# Editing a minibinder against a bacterial bis(5'-nucleosyl)-tetraphosphatase

The binder covers an exposed, aromatic-rich β-strand edge on a bacterial bis(5'-nucleosyl)-tetraphosphatase [asymmetrical], together with the neighboring helix and a lysine-rich patch. The 63-residue design pairs its first strand with that edge, lays its second strand against the target helix, and extends an acidic N-terminal loop toward the lysines. Its own second helix rests on the target's sheet.

Target sequence (possibly one domain of the enzyme): MNLKPISKPNPKPITPRKAHTPLIRVKQKSVGAVIFNANNDVLIMYSARNKYWEFPKGKVEAGERELDTLKREMFEETGIKRFRLQPNFREFLYYTFRVGNQLIQKVVVYYLFKTGSKVVVSNEHKDYKWVPIEDVPHYLKHVNQRDLLRRVKIFLQRNPL

Starting binder: EDEDENEDGNSFSIFASSDGDVDANGKDFDPEEIEALKKLFKLALKEGFSPSEAFEIVTDYIQ

Computed backbone of the complex, before any changes:
């Protein structure tokens, strides 16, 4: 087993921004997708819990591979069973958020696919929309989600749907 | 159930692609700070840390 030291020296000094009280770290992994229909509109969903528009995603369960999670979560969230995955799109979003004394270190692995399936809204979402890609940023609350869309646009320039 | 407690863009975030492209964002960070944290993440990758380990190094740095 090759374990890399976390405290490995860096020859260039990097000044910490500020000191914080230590938190308990918890790691979470989710799988999500940017989904296109036959008209090349993008699926966004209104989260009942978070109360904003987002791309569908869900947590990896014990023993699941990423694609197992993708298939399960897309069916649970959107009713979509059949889709054509873009094989070279796999993007990682890392971020943190706090819950009490826990620092949640989250990664979301985003896939890209096209589907001809109809959407069936789950209880987790109040609504859905198919939106032209140019209009999607108007619905997105977070900068990292608008950044995901920018990365999708760049990918599609080289890999048309 | 997927709970995502994103407070109005306060979280520091990094996108990383399989081809090595990296973007960083954070509401409470100015552009120079963002670039420094992005460089730290990239340096950790160059030193052989996994992306998850690299992100942990960056979050330890700002914690």
């Amino acid at each position: 087993m090759n374990l890399k030291p976390i405290s490995k020296p860096n020859p260039k000094p990097i000044t910490p921004r500020k000191a914080h009280t230590p938190l308990i770290r918890v790691k979470q992994k989710s799988v999500g997708a940017v989904i296109f229909n036959a008209n090349n509109d993008v699926l966004i969903m209104y989260s009942a819990r978070n109360k904003y528009w987002e791309f569908p995603k869900g947590k990896v369960e014990a023993g699941e591979r990423e694609l197992d999670t993708l298939k399960r979560e897309m069916f649970e969230e959107t009713g979509i069973k059949r889709f054509r995955l873009q094989p070279n799109f796999r993007e990682f979003l890392y971020y943190t958020f706090r819950v009490g004394n826990q620092l949640i270190q989250k990664v979301v692995v985003y896939y890209l696919f096209k589907t001809g399936s109809k959407v069936v809204v789950s209880n987790e979402h109040k609504d859905y929309k198919w939106v032209p890609i140019e209009d999607v940023p108007h619905y997105l609350k977070h900068v990292n989600q608008r950044d995901l869309l920018r990365r999708v646009k760049i990918f599609l320039q080289r890999n048309p749907l | 159930e997927d709970e995502d407690e994103n407070e109005d863009g306060n979280s520091f975030s990094i996108f990383a692609s399989s081809d090595g492209d990296v973007d960083a964002n954070g509401k409470d960070f100015d552009p120079e700070e963002i670039e420094a944290l992005k460089k730290l993440f990239k340096l950790a990758l160059k030193e052989g840390f996994s992306p998850s380990e690299a992100f942990e190094i960056v979050t330890d740095y700002i914690q």

All structures and effects on binding are computed, and none is measured. Each mutant is built from and compared with the reference, the leading design at that point. Edits always refer to binder residues.

## 1. N25→M

N25→M, in the binder's second strand, is computed to be strongly favorable. Asparagine contacts only target V143, whereas methionine lies along V143, N144 and D147 of the target helix. Its long, flexible, nonpolar side chain probably covers this surface better than a short amide can. Binder S13 also gains a hydrogen bond to target N144, and binder E3 a salt bridge to target K126. This mutant becomes the reference.

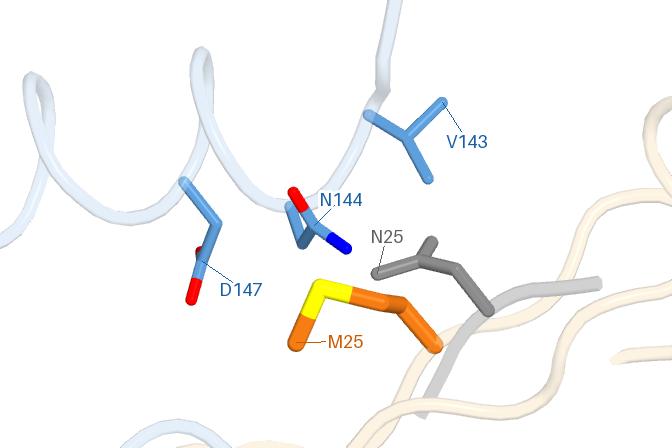
N25→M beside target V143, N144 and D147, with the old side chain in gray, the new one in orange and target residues in blue. These views use one predicted model apiece and draw its polar contacts as dashes; the discussion ignores those that don't recur across predictions.

## 2. M25→S

Shortening the same residue with M25→S is computed to be unfavorable. Serine only grazes target V143 and D147 and no longer reaches N144, and binder D23 loses its packing against target D147. This supports the inference that position 25 needs reach and nonpolar surface. Methionine stays.

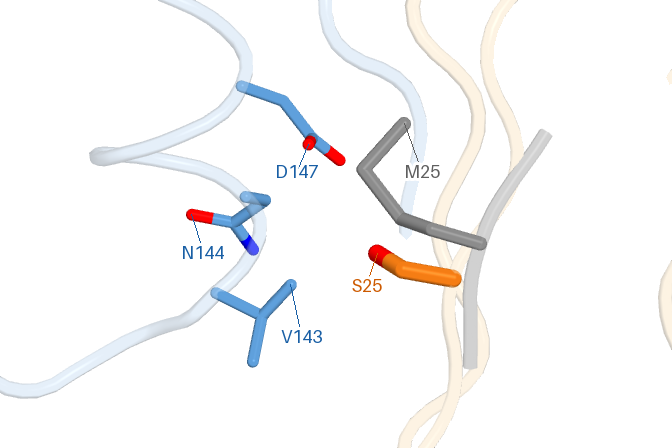
M25→S with target V143, N144 and D147.

## 3. F15→P, E32→L, E56→D

Together, F15→P, E32→L and E56→D are computed to be strongly unfavorable, and the binder can no longer be placed reliably. In the reference, binder F15 sits between the target's edge strand and helix, against L93, L148 and their neighbors. Binder E56 forms salt bridges with target R25 and K27, while E32 has no lasting partner. Proline removes the aromatic ring and suits strands poorly, making it a plausible but unisolated cause.

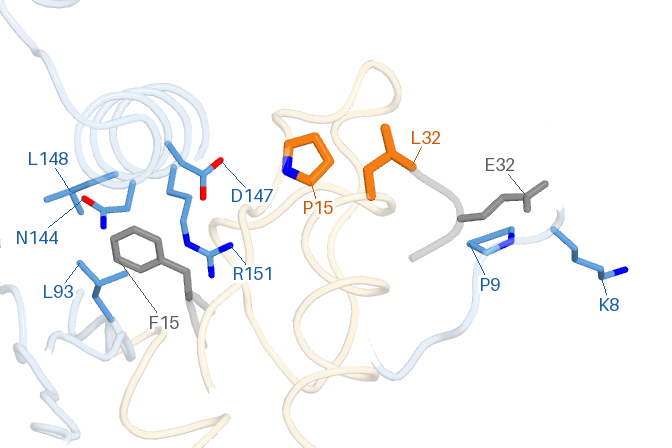
F15→P and E32→L laid onto the earlier pose, with target K8, P9, L93, N144, D147, L148 and R151.

## 4. E33→K

The charge reversal E33→K, in the binder's first helix, is computed to be highly unfavorable. Glutamate only brushes target P13, and lysine makes no consistent contact. The binder nevertheless moves, and its F15 loses contact with target E91. The local contacts do not explain so large an effect.

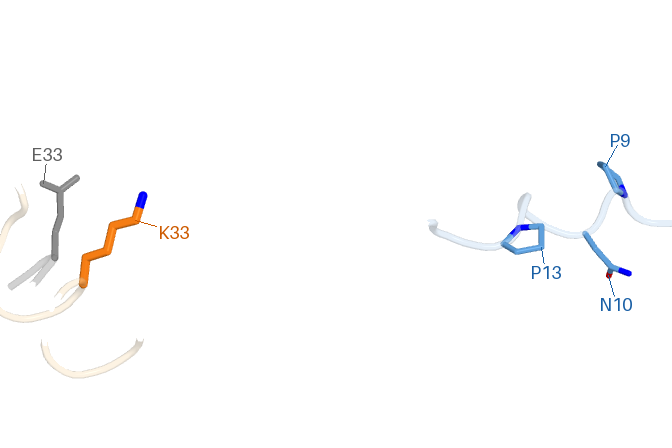
E33→K with target P9, N10 and P13.

## 5. L37→F

L37→F, also in the first helix, is computed to be unfavorable. Leucine has no persistent target contact, while phenylalanine reaches target I14. Binder L43 and Y61 also meet the target's N-terminal loop, but binder F15 loses target Y110. Added contact at the periphery may come at the expense of the central fit.

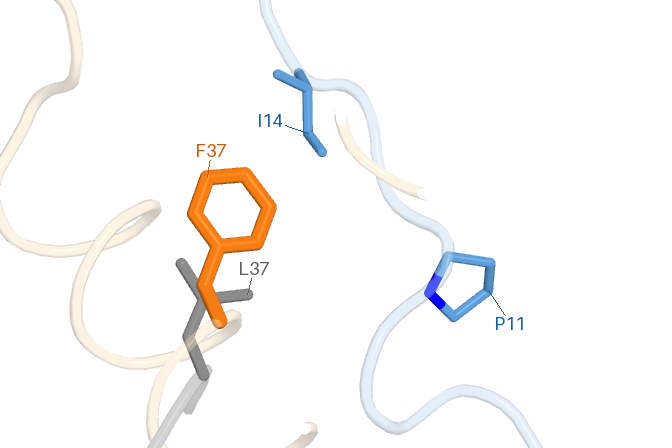
L37→F with target P11 and I14.

## 6. E1→R, E32→M, P51→G

The combination of E1→R, E32→M and P51→G is computed to be neutral. At the binder's N-terminus, arginine turns a faint contact into a salt bridge with target E77, but also approaches the positive K126. Binder M32 stays off the interface. Glycine gives up most of proline's contact with target Y94, which binder F41 meets as the binder repositions. Gains and losses may cancel, and the reference is kept.

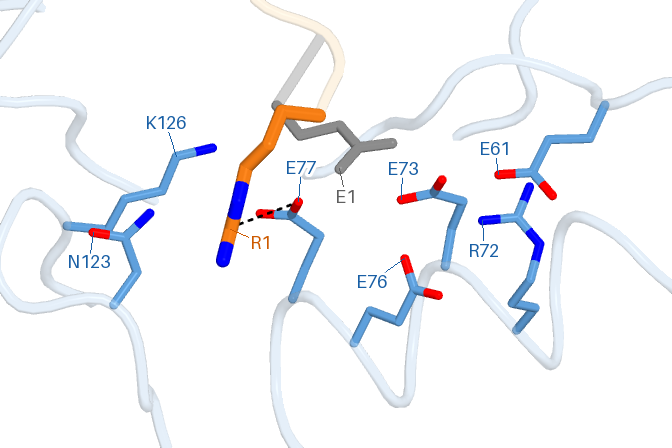
E1→R with target residues including E73, E77 and K126.

## 7. N10→S, A16→L, D60→S

N10→S, A16→L and D60→S are jointly computed to be favorable. Binder loop position 10 has no regular target contact before or after. Position 16 keeps its backbone hydrogen bond to target F92, and position 60, in the second helix, loses its salt bridge to target R25. No new contact accounts for the gain. Leucine may stabilize the pairing strand, but no edit can be credited alone. All three are carried forward in the new reference.

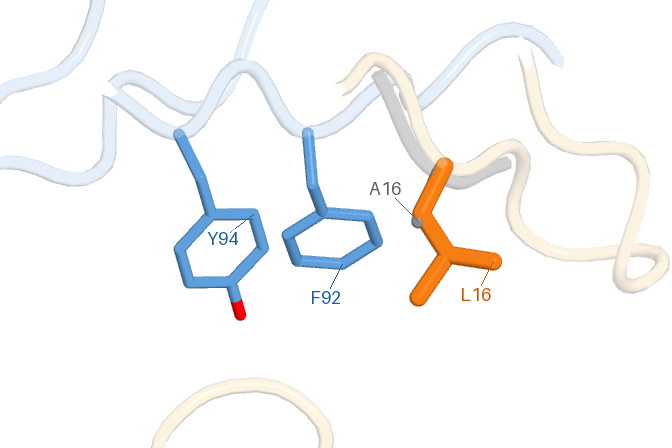
A16→L with target F92 and Y94.

## 8. E7→P, S18→Q, F29→R

The loop edits E7→P, S18→Q and F29→R are computed to be neutral as a set. Binder position 7 stays at the fringe of target H142, position 18 keeps its backbone bond to target R90, and position 29 has no firm contact in either form. The interface hardly changes, and the edits are not retained.

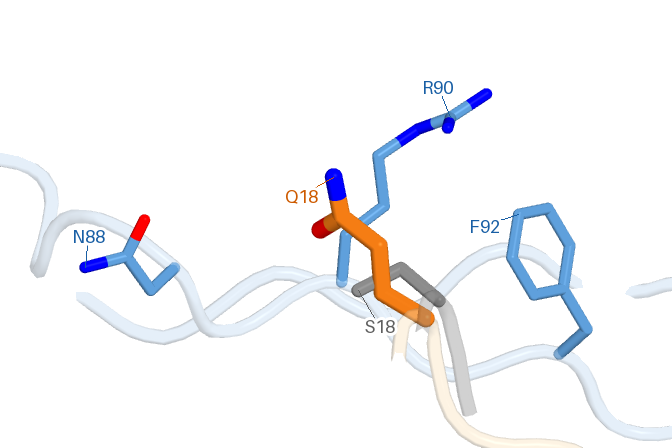
S18→Q with target N88, R90 and F92.

## 9. E5→G, G26→P, F55→H

With E5→G, G26→P and F55→H, the change is computed to be unfavorable. The two loop positions make marginal contact at most. In the binder's second helix, histidine keeps phenylalanine's contacts with target Y94, Y95 and Q105 and adds hydrogen bonds to T96 and the Y95 backbone. However, the binder is displaced and its I14 loses the backbone bond to target Y94. The new polar bonds apparently do not compensate for weaker strand pairing.

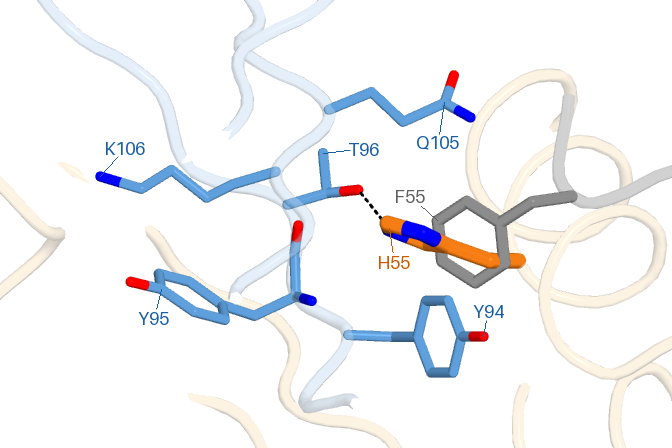
F55→H with target Y94, Y95, T96, Q105 and K106.

## 10. E5→Y, I14→V, F55→Y

The mutant carrying E5→Y, I14→V and F55→Y is computed to be strongly unfavorable. Binder Y5 reaches target R49, and binder Y55 adds hydrogen bonds to the target backbone. Position 14 now pairs with target T96 instead of Y94, and binder F15 leaves target E91 and F92. This slip in strand register probably explains the penalty, though which edit drives it is unresolved.

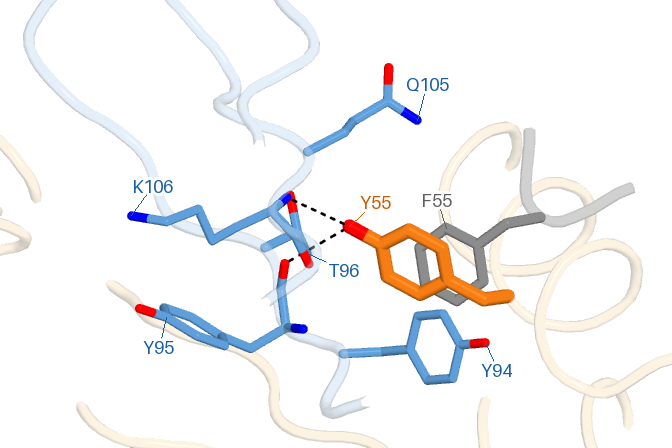
F55→Y with target Y94, Y95, T96, Q105 and K106.

## 11. E1→D, E3→R, L16→P

E1→D, E3→R and L16→P together are computed to be highly unfavorable, leaving no dependable binding mode. In the reference, binder E1 hydrogen-bonds through its backbone to target E77, E3 rests against target R49, and L16 pairs with target F92. Proline lacks the amide hydrogen used in strand pairing, and arginine at position 3 would face a positive patch. Either could contribute.

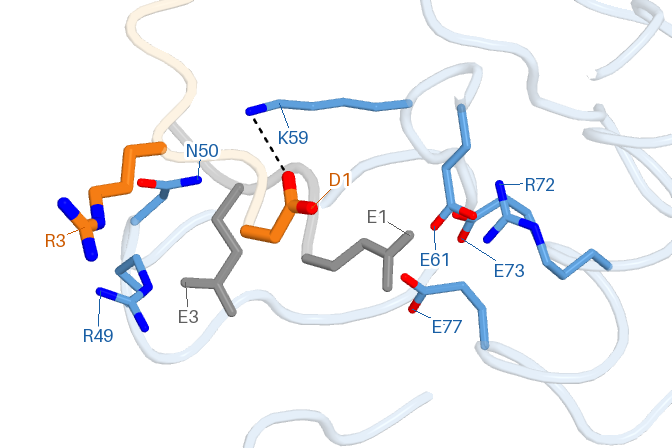
E1→D and E3→R with target residues including R49, K59 and E77.

## 12. N6→D, M25→L, I62→L

Combining N6→D, M25→L and I62→L is computed to be strongly unfavorable. Binder D6 gains a salt bridge with target K106, and binder L62 newly reaches target R25 and L103. Binder L25, however, contacts target H142 in place of V143, N144 and D147, and binder I14 loses its pairing with target Y94. The rearranged complex seems to trade central contacts for outlying ones. Branched leucine may fit less well than methionine, but it is not tested alone.

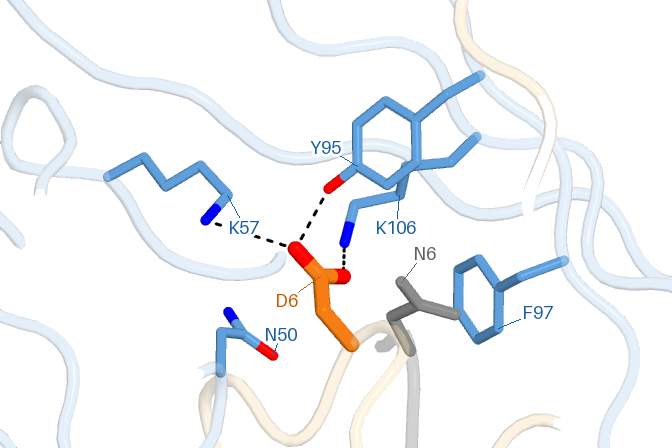
N6→D, with the old binder laid onto the new pose, beside target N50, K57, Y95, F97 and K106.

## 13. L16→S

On its own, L16→S is computed to be highly unfavorable, and no well-defined complex is obtained. Leucine's contact is a backbone bond to target F92, which serine could in principle also form, so the side chain must matter in some other way. Since alanine and leucine both support pairing, a nonpolar residue here probably helps hold the binder's strand in shape.

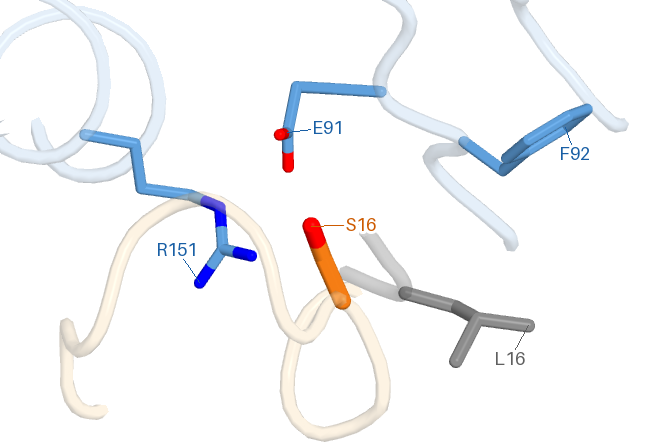
L16→S laid onto the earlier pose, with target E91, F92 and R151.

## 14. S18→Q

S18→Q alone is computed to be neutral. Glutamine preserves the backbone bond to target R90 and adds some packing against that residue. The bond does not depend on the side chain, which may explain why both polar residues serve. Serine is kept.

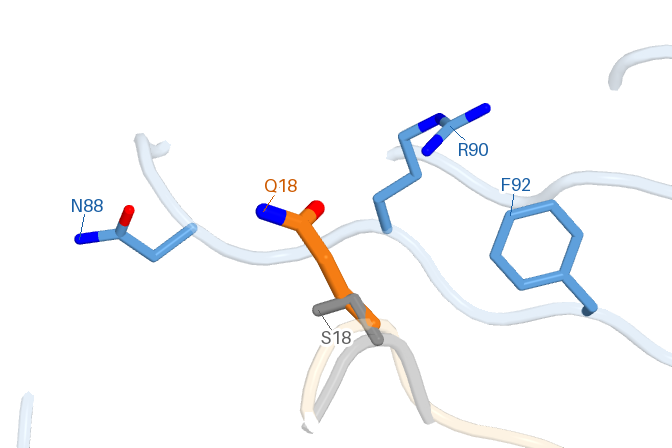
S18→Q with target N88, R90 and F92.

## 15. D4→Y, E5→G, L37→I

The net effect of D4→Y, E5→G and L37→I is computed to be neutral. Aspartate only skims the target, whereas tyrosine settles among target Y52, Y95 and H142 and hydrogen-bonds to E54 and K57. Binder positions 5 and 37 remain marginal. As the binder adjusts, its D2 loses target S30, G58 and K59, so one loop anchor appears to replace another. The reference stands.

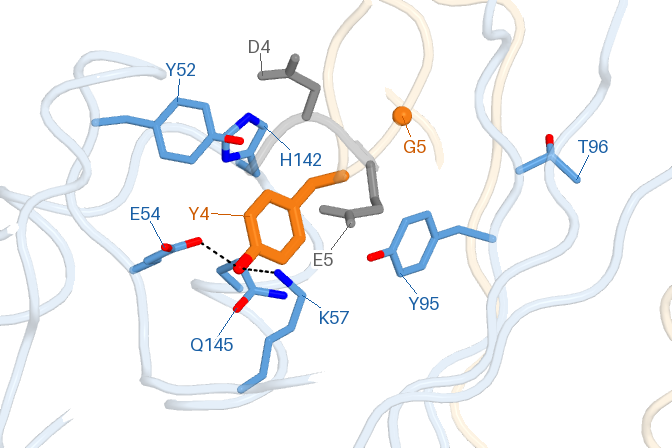
D4→Y and E5→G, with the old binder laid onto the new pose, beside target residues including Y52, E54, K57, Y95 and H142.

## 16. E7→P

Tested singly, E7→P is computed to be neutral. Glutamate's slight contacts with target Y52 and H142 give way to a backbone hydrogen bond with K141. This part of the binder loop seems to tolerate proline without benefiting from it, and the edit is dropped.

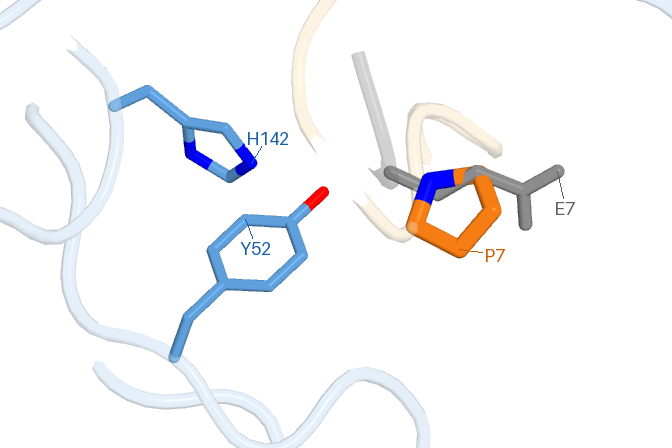
E7→P with target Y52 and H142.

## 17. F55→A

Removing the ring with F55→A is computed to be strongly unfavorable. Phenylalanine spans target Y94, Y95 and Q105, while alanine touches only Y94. The binder moves, its F15 loses target E91 and F92, and its S52 loses a hydrogen bond to target K27. The ring probably braces the second helix against the sheet and so helps seat the whole binder.

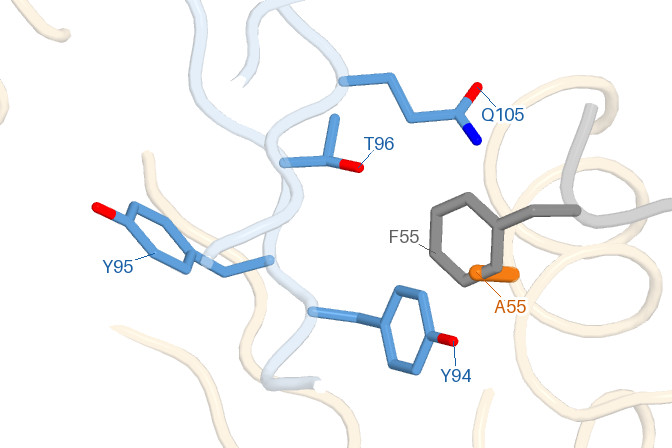
F55→A with target Y94, Y95, T96 and Q105.

## 18. Y61→F

Y61→F, near the binder's C-terminus, is computed to be unfavorable. Tyrosine lightly touches target I6, and phenylalanine is equally peripheral near target K12, P13 and I14. The binder's placement changes, but the contacts give no clear reason why losing the hydroxyl is costly.

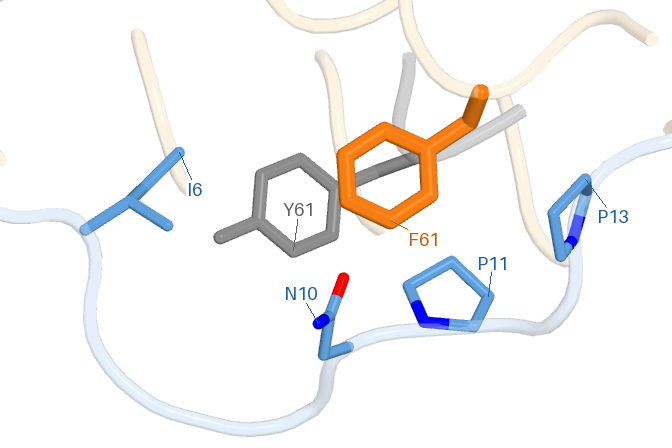
Y61→F with target I6, N10, P11 and P13.

## 19. E3→F, F15→K, T59→V

E3→F, F15→K and T59→V are collectively computed to be highly unfavorable. Binder position 3 leaves target R49, and valine removes the hydroxyl with which binder T59 can bond to target R25. Lysine abandons the F15 site for target Y95, H142 and N144, and binder D2 loses target S30, K57 and G58 in the altered complex. A positive charge likely suits the site beside target L93, L148 and R151 poorly, although the edit is not isolated.

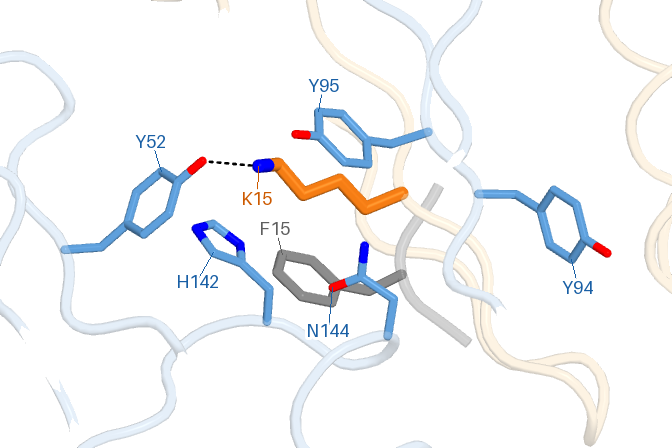
F15→K, with the old binder laid onto the new pose, beside target Y52, Y94, Y95, H142 and N144.

## The resulting design

The best design is mutant 7, which carries N10→S, A16→L, N25→M and D60→S. It is computed to be much more favorable than the starting binder, and its interface is predicted with confidence.

Final binder: EDEDENEDGSSFSIFLSSDGDVDAMGKDFDPEEIEALKKLFKLALKEGFSPSEAFEIVTSYIQ

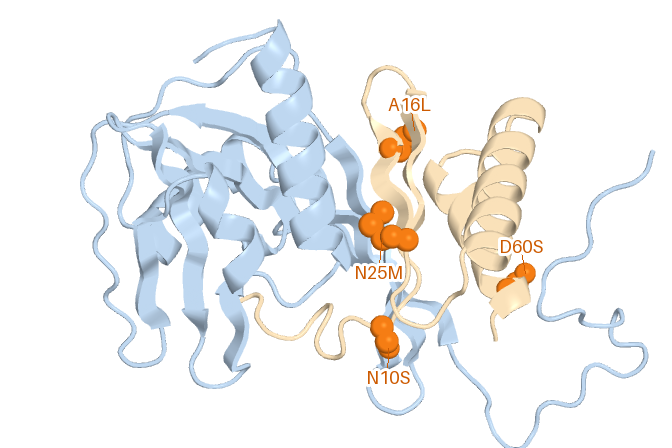
The final complex, with the target in pale blue, the binder in pale orange and the side chains that differ from the start as orange spheres.

## What the target wants from a binder

The predictions favor a binder strand paired in a fixed register, with positions 14, 16 and 18 bonded to the backbone of target Y94, F92 and R90. Binder position 16 should be nonpolar, while 18 accepts serine or glutamine. Side chains at three binder positions appear to secure this arrangement: phenylalanine at 15 between target L93 and L148, methionine at 25 along target V143, N144 and D147, and phenylalanine at 55 against target Y94, Y95 and Q105. Single edits support the choices at 25 and 55, whereas the case for 15 rests on its contacts and on combined mutants.

Around this core, the favored design places acidic residues against target cations: binder D2 with K106, D21 and D23 with R151, and E56 with R25. The predictions argue against proline in the pairing strand, serine at 16, and small side chains at 25 or 55. They also disfavor E33→K, L37→F and Y61→F, despite the outlying positions of these residues. Extra hydrogen bonds, salt bridges or loop contacts bring no computed gain when they displace the strand or an existing anchor.